Substitutions in a minibinder against a PemK/MazF family toxin

The target is a type II toxin-antitoxin system PemK/MazF family toxin from Acidimicrobiia.

Target sequence: MRAGDVVRIDFGVPIGSEPGFVRPAVVVTADLVLEARPRTIHVVPITSNTRRRLPTEVPVSAAALDRPSAAQCHLCTVVRIQRVEEGDFGEIGAAALAEVRSLLGDLLDIG

Starting binder sequence: SRDEKILKAVKEGGEIAKKSGSMKEFGIFGLIVNLIFDSVPSLKLKKELMKVFMEAEEEVLRKNEQ

Predicted structure:
């Protein structure tokens, strides 16, 4: 598992606007942290509903995404590693990952 | 130094996250650590940040165990 990988996450039943059910997401945990075998990871859910273009969404593509998709940075969340489904779903690529991480930094007001 | 200020702030954030026992607060803290990790040039500082992160993760998960 590396930063930028697309994974499928079982988010469970949603509460409010938070993501729910099994959804694709991009891993944004740093590679060096992933190498330390953490019990949790940070992920950004991916949506194929790209008609409404939010300023907090970054266009992404990967092998397992068969439609135009976007990473919803405002829904970034931490999940236990056990919620990750096994499988190879591709990656969004270095440029898209850098955009996602930059936007996450902007949302947290860190520079 | 900047590294000392970063480490102090991360240690304080880690203590707050551990004391809270909240996955949401840990999530915010942990995301900040993950986002700054690559911009920190010092391997010594990276190791210290990792230690603080992993300790906070372990404690918060322990408090949230069923």
């Amino acid at each position: 598992m590396r930063a930028g990988d697309v994974v499928r996450i079982d988010f469970g039943v949603p509460i409010g606007s938070e993501p729910g059910f099994v959804r694709p997401a991009v891993v944004v945990t740093a590679d060096l942290v992933l190498e330390a075998r953490p019990r949790t990871i940070h992920v950004v859910p991916i949506t194929s509903n790209t008609r409404r273009r939010l300023p907090t969404e970054v266009p992404v593509s990967a092998a397992a995404l068969d439609r135009p998709s976007a990473a919803q940075c405002h829904l970034c969340t931490v999940v236990r590693i056990q919620r990750v489904e096994e499988g190879d779903f591709g990656e969004i690529g270095a440029a898209a990952l850098a955009e996602v991480r930059s936007l996450l930094g902007d949302l947290l007001d860190i520079g | 130094s900047r590294d000392e200020k970063i480490l102090k702030a991360v240690k304080e954030g880690g203590e707050i996250a551990k004391k809270s026992g909240s996955m949401k607060e840990f999530g915010i803290f942990g995301l900040i650590v993950n986002l700054i990790f690559d911009s920190v040039p010092s391997l010594k500082l990276k190791k210290e940040l990792m230690k603080v992160f992993m300790e906070a993760e372990e404690e918060v998960l322990r408090k949230n165990e069923q």

All structures here are computed, and each effect comes from comparing predicted interfaces, not from measurement.

The binder's Gly27, in helix 2, hydrogen-bonds through its backbone to the target's His42. What does Gly27 to Trp do? Predicted binding is much weaker, so the starting design remains the current lead. The candidate cannot be placed reliably on the target, perhaps because a large, rigid ring does not fit where the helix comes so close.

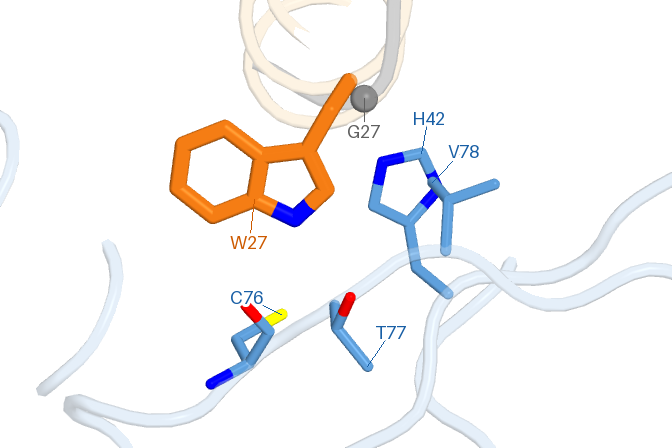
Gly27 to Trp, with the old residue in gray, the new one in orange, and target His42, Cys76, Thr77 and Val78 in blue. In every panel, a dashed line is a polar contact in that particular model; the discussion ignores those that don't recur across predictions.

What about Met23 to Ile, at a helix 2 position that only grazes the target's Thr40 and Val78? The substitution is predicted to be harmful and is dropped. Isoleucine brushes target Val78 and Arg80, while binder Met54 gains contact with target Ala36 and binder Leu61 loses Arg80. The branched side chain may shift how the helices sit.

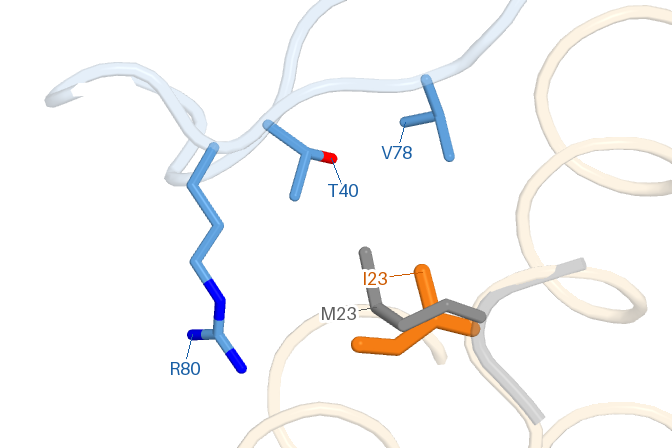
Met23 to Ile, shown with target Thr40, Val78 and Arg80.

In helix 3, the binder's Asn64 scarcely reaches the target's Arg80. Does Asn64 to Gln matter? It is predicted to be beneficial, and this candidate becomes the current lead. Glutamine is longer but makes just as little contact with Arg80, so the contacts do not explain the gain.

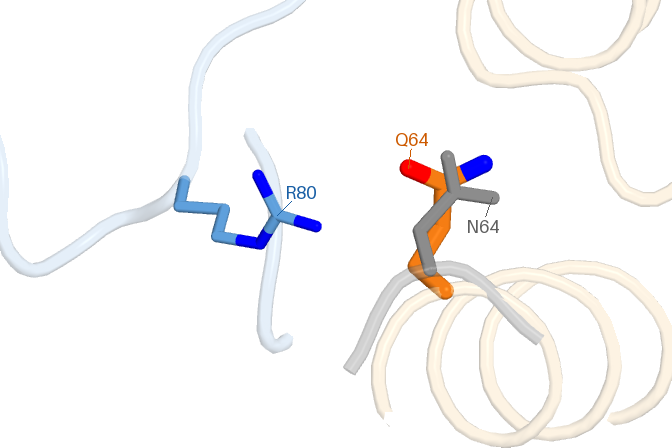
Asn64 to Gln, beside target Arg80.

The binder's neighboring Glu65 forms a salt bridge with the target's Arg39. How does Glu65 to Trp fare? The prediction is strongly deleterious, and glutamate stays. Tryptophan loses the salt bridge and only skims target Arg80. A bulky aromatic ring with little to lie against probably suits this charged spot poorly.

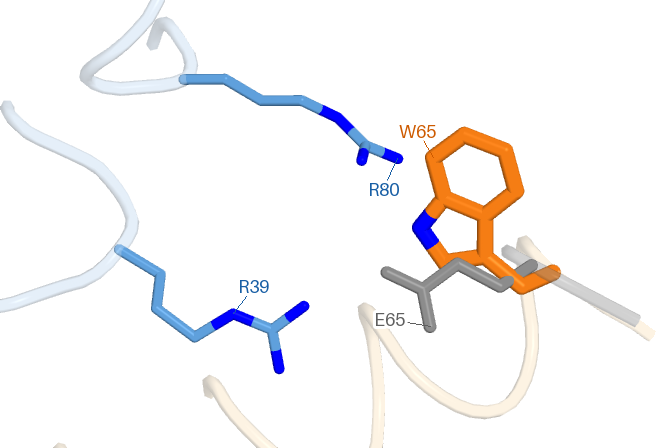
Glu65 to Trp, with target Arg39 and Arg80.

Phe26, in the binder's helix 2, rests against the target's Val78. What follows from Phe26 to Val? Predicted binding is far weaker than for the current lead, which stands. No dependable arrangement of the complex emerges. Valine is also hydrophobic, but it may be too short to reach the target strand, and it is less favorable in a helix.

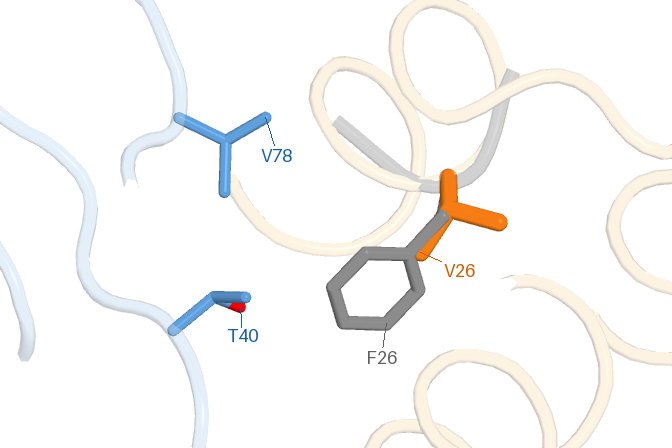
Phe26 to Val, with target Thr40 and Val78.

The binder's Leu35 lies against the target's Arg101, Leu104 and Ile110. What is the effect of Leu35 to Val? It is predicted to be deleterious and is not kept. Valine touches target Leu104, Leu108 and Ile110 but not Arg101, which also loses its hydrogen bond to the backbone of binder Asn34. Binder Phe26 and Ile32 pick up target Thr40 and Leu108, respectively, but this apparently does not make up for leucine's longer reach.

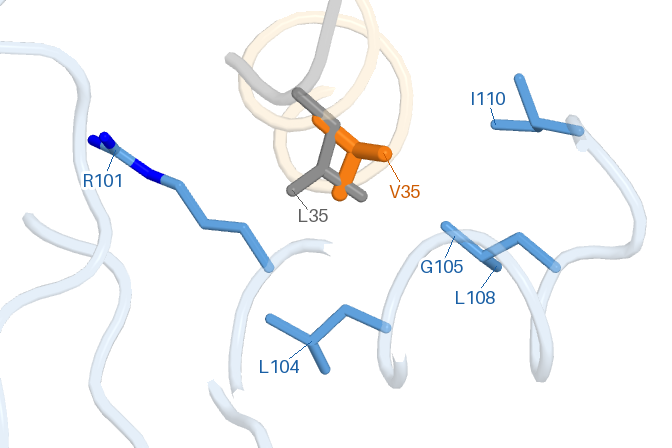
Leu35 to Val, among target Arg101, Leu104, Leu108 and Ile110.

A salt bridge joins the binder's Asp38 to the target's Arg101. What happens with Asp38 to Val? Predicted binding is stronger, and the substitution joins the current lead. Valine packs against Arg101, although the backbone of binder Asn34 loses its hydrogen bond to that residue. Arginine has a hydrocarbon stem as well as a charged tip, and covering it may be worth more here than an ion pair that competes with water.

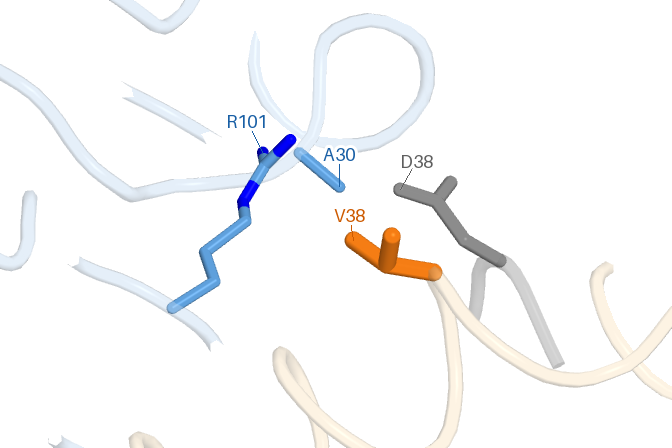
Asp38 to Val, with target Ala30 and Arg101.

Glu57, in the binder's helix 3, lies along the target's Pro38, Arg39 and Thr40, hydrogen-bonding to the backbone of the last two and to the Thr40 side chain. How does Glu57 to Leu compare? It is predicted to be very harmful and is discarded. The binder has no reliable modelled position, probably because leucine's side chain cannot accept the hydrogen bonds that fasten this helix to the target.

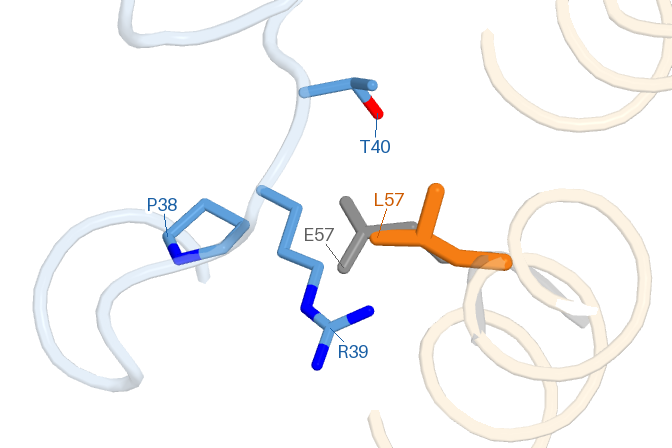
Glu57 to Leu, with target Pro38, Arg39 and Thr40.

The binder's Glu65 still pairs with the target's Arg39. What does Glu65 to Asp bring? This substitution is predicted to be helpful and is carried forward. Aspartate forms salt bridges with both Arg39 and Arg80 of the target. The shorter side chain may fit better between them, though the gain need not come from charge alone.

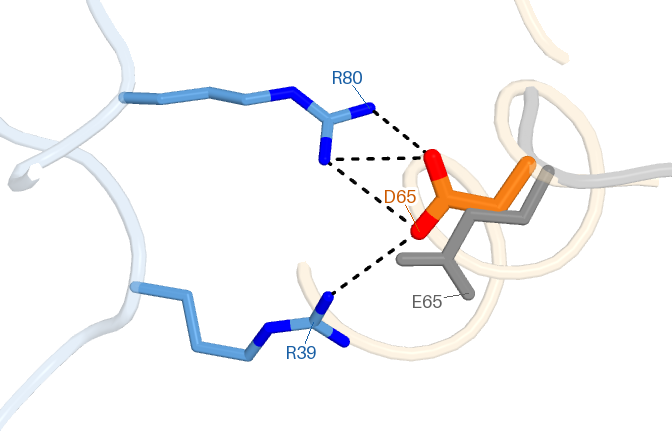
Glu65 to Asp, with target Arg39 and Arg80.

In the current lead, the binder's Ile32 touches the target's Leu108. Does Ile32 to Val change anything? The predicted effect is neutral, and isoleucine is retained. Valine reaches the same leucine, which suggests that the extra carbon contributes little.

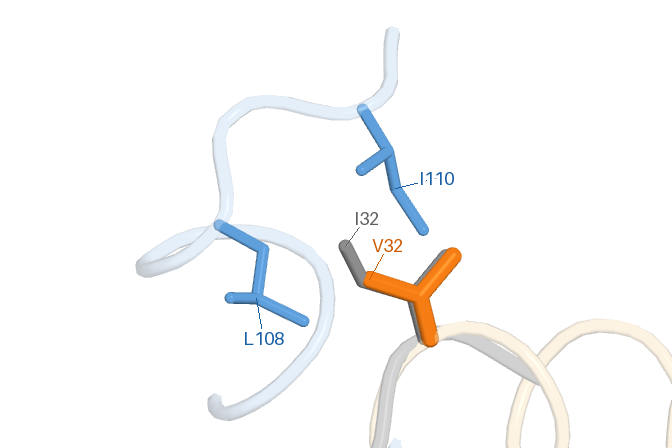
Ile32 to Val, near target Leu108 and Ile110.

With the binder's Asp65 bridging the target's Arg39 and Arg80, what comes of Asp65 to Thr? Predicted binding is much weaker, so aspartate stays. Threonine makes no lasting contact with the target. The lost salt bridges may contribute, but so may threonine's branched shape, which could sit awkwardly at the end of the helix.

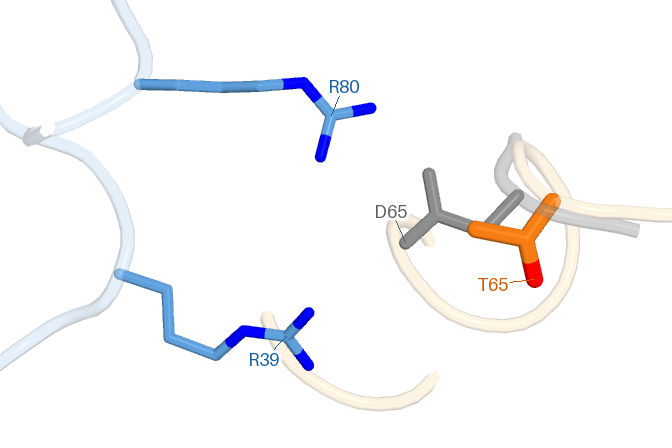
Asp65 to Thr, with target Arg39 and Arg80.

The binder's Glu57 still contacts the target's Pro38 and hydrogen-bonds to its Arg39 and Thr40. What does Glu57 to Phe do? It is predicted to be severely deleterious, leaving the current lead in place. As with leucine, no trustworthy complex is modelled. Hydrophobic bulk seems unable to replace a carboxylate against these polar groups.

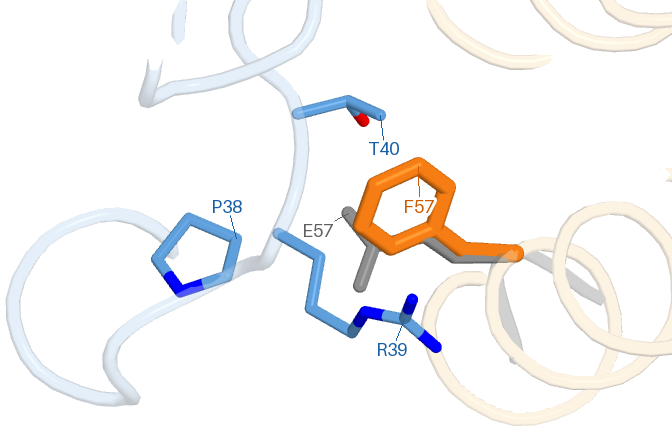
Glu57 to Phe, with the variant laid onto the earlier design's pose beside target Pro38, Arg39 and Thr40.

Phe37, in the binder's helix 2, contacts the target's Ala30, Leu32 and Val33. How does Phe37 to Ile turn out? The substitution is predicted to be beneficial, making this candidate the current lead. Isoleucine keeps only the contact with Ala30, so the contacts alone do not account for the result. Possibly a smaller side chain lets the surrounding interface settle more comfortably.

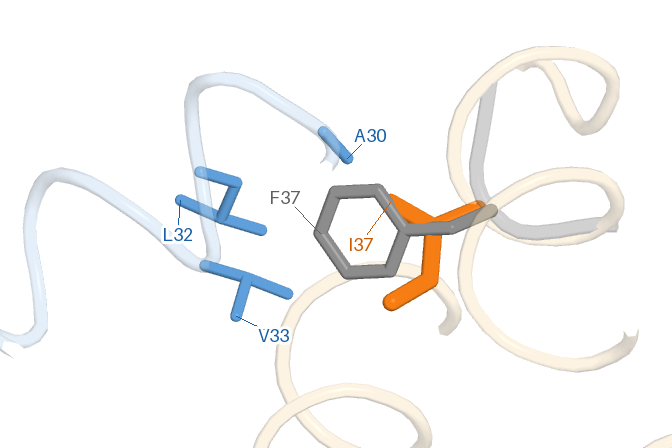
Phe37 to Ile, with target Ala30, Leu32 and Val33.

Asp65 to Gly removes the binder side chain that pairs with the target's Arg39 and Arg80. What is the result? Predicted binding is about the same, and the current lead keeps aspartate. Glycine holds no steady contact with the target, so the salt bridges appear dispensable. The penalties for threonine and tryptophan may therefore owe more to branching or bulk than to lost charge.

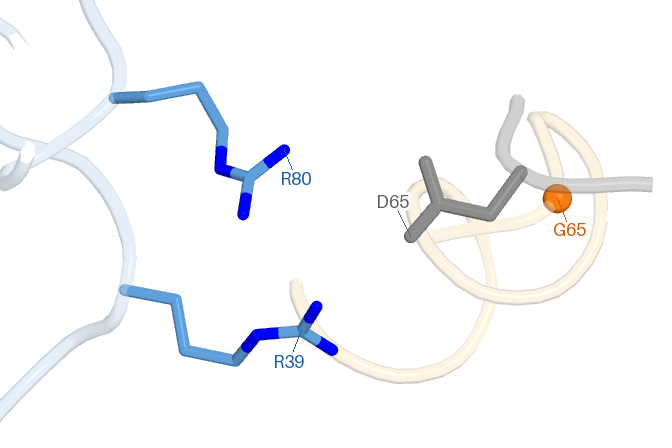
Asp65 to Gly, with target Arg39 and Arg80.

The binder's Leu31 sits among the target's His42, Cys76, Leu104 and Leu108, and its backbone hydrogen-bonds to His42. What about Leu31 to Ile? It is predicted to be harmless but is not adopted. Isoleucine preserves all these interactions, and binder Phe53 gains contact with His42. This largely hydrophobic site seems to accept either shape.

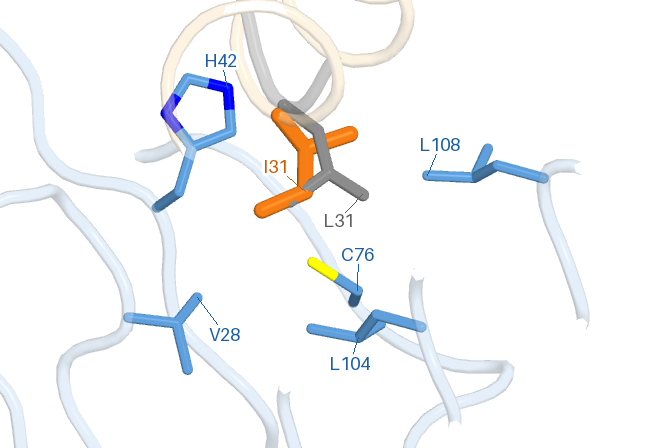
Leu31 to Ile, among target Val28, His42, Cys76, Leu104 and Leu108.

And what of Leu31 to Val, which shortens the binder side chain facing those same target residues? The prediction is neutral, and leucine remains. Valine touches only target Cys76 and Leu108. The backbone hydrogen bonds from binder positions 27 and 31 to target His42 disappear, while binder Phe53 comes against that histidine and may partly compensate.

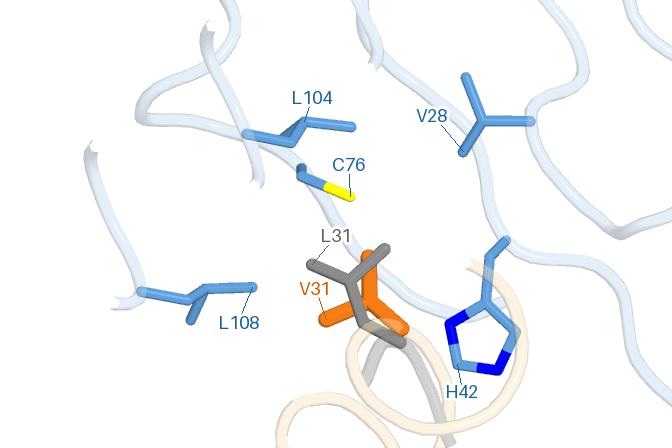
Leu31 to Val, among target Val28, His42, Cys76, Leu104 and Leu108.

In the current lead, the binder's Gly27 keeps its backbone hydrogen bond to the target's His42. How does Gly27 to Gln fare? Predicted binding hardly changes, so glycine stays. Glutamine retains that bond, hydrogen-bonds to target Thr77 and the Cys76 backbone, and lies against Thr77 and Val78, while binder Phe26 loses target Thr40. A flexible polar side chain can apparently find room where tryptophan cannot, though its added contacts bring no net gain.

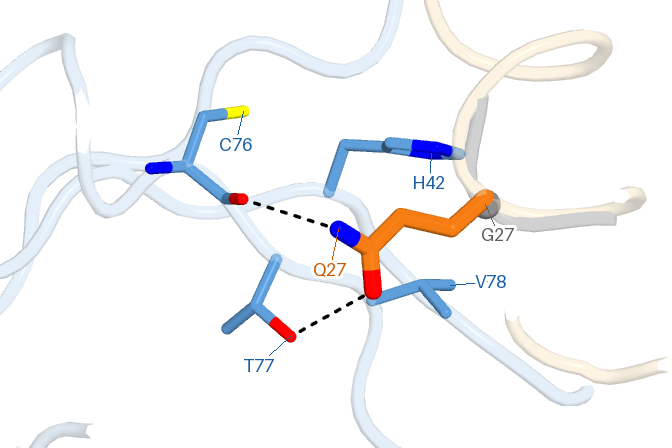
Gly27 to Gln, with target His42, Cys76, Thr77 and Val78.

The binder's Gln64 makes only glancing contact with the target's Arg80. What does Gln64 to Glu do? It is predicted to be neutral and is not carried forward. Glutamate forms a salt bridge with Arg80, and binder Phe26 loses contact with target Thr40. That arginine already pairs with binder Asp65 in the current lead, so another acidic partner may add little.

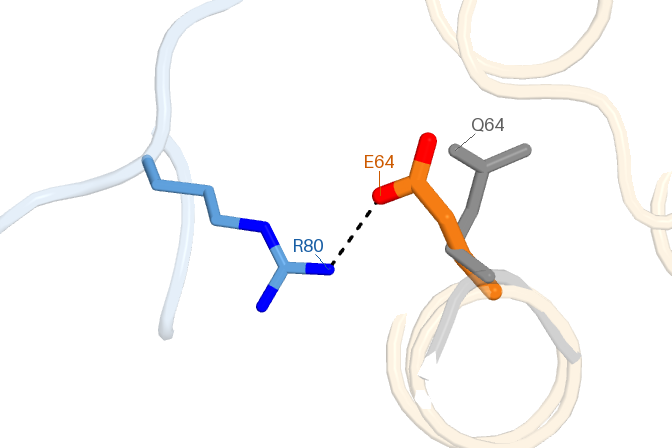
Gln64 to Glu, beside target Arg80.

What happens with Leu31 to Met, where the binder meets the target's His42, Cys76, Leu104 and Leu108? Predicted binding is essentially unchanged, and the current lead stands. Methionine keeps leucine's interactions and also reaches target Val28, while binder Ile32 and Phe53 gain target Ile110 and His42, respectively. Its greater flexibility may offset the extra packing.

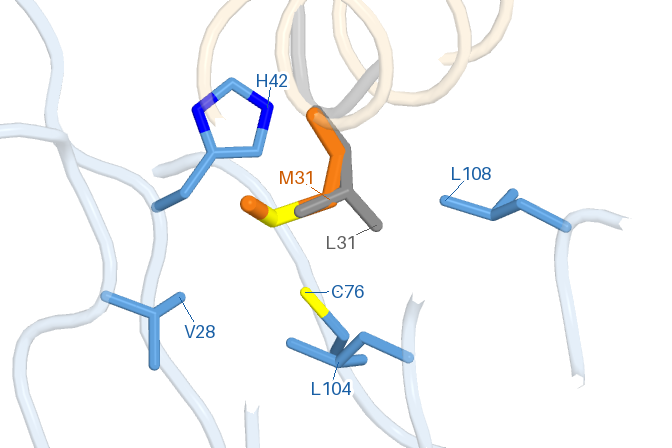
Leu31 to Met, among target Val28, His42, Cys76, Leu104 and Leu108.

The best design overall carries Phe37 to Ile, Asp38 to Val, Asn64 to Gln and Glu65 to Asp, and its predicted binding is much stronger than that of the start.

Final binder sequence: SRDEKILKAVKEGGEIAKKSGSMKEFGIFGLIVNLIIVSVPSLKLKKELMKVFMEAEEEVLRKQDQ

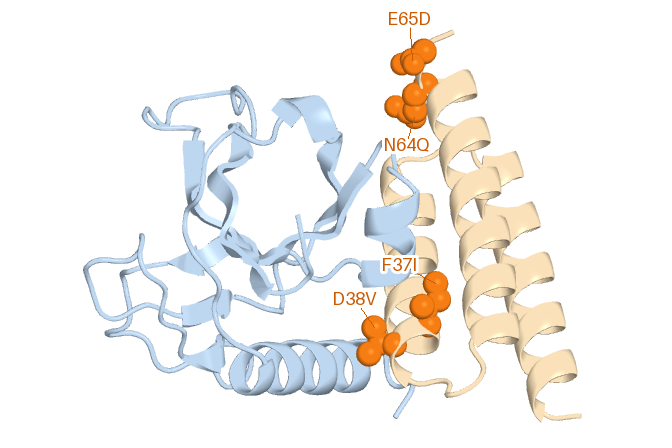
The final complex, with the target in pale blue, the binder in pale orange, and the side chains that differ from the start as orange spheres.

Against this target, the predictions favor a binder anchored by Glu57, which hydrogen-bonds to target Arg39 and Thr40, and by a large hydrophobic side chain such as Phe26 against target Thr40 and Val78. Along helix 2 they prefer leucine to valine at 35, isoleucine to phenylalanine at 37, and valine to aspartate at 38, together covering target Ala30, Arg101, Leu104 and Ile110. Binder positions 31 and 32 tolerate every hydrophobic alternative tried. The binder's Asn34, Met50, Phe53, Met54 and Leu61 also line the interface, but their preferences are untested.

Near the target's Arg39 and Arg80, the predictions favor glutamine or glutamate at binder position 64 and aspartate or glycine at 65. They argue against leucine or phenylalanine at 57, valine at 26, tryptophan at 27, isoleucine at 23, and threonine or tryptophan at 65.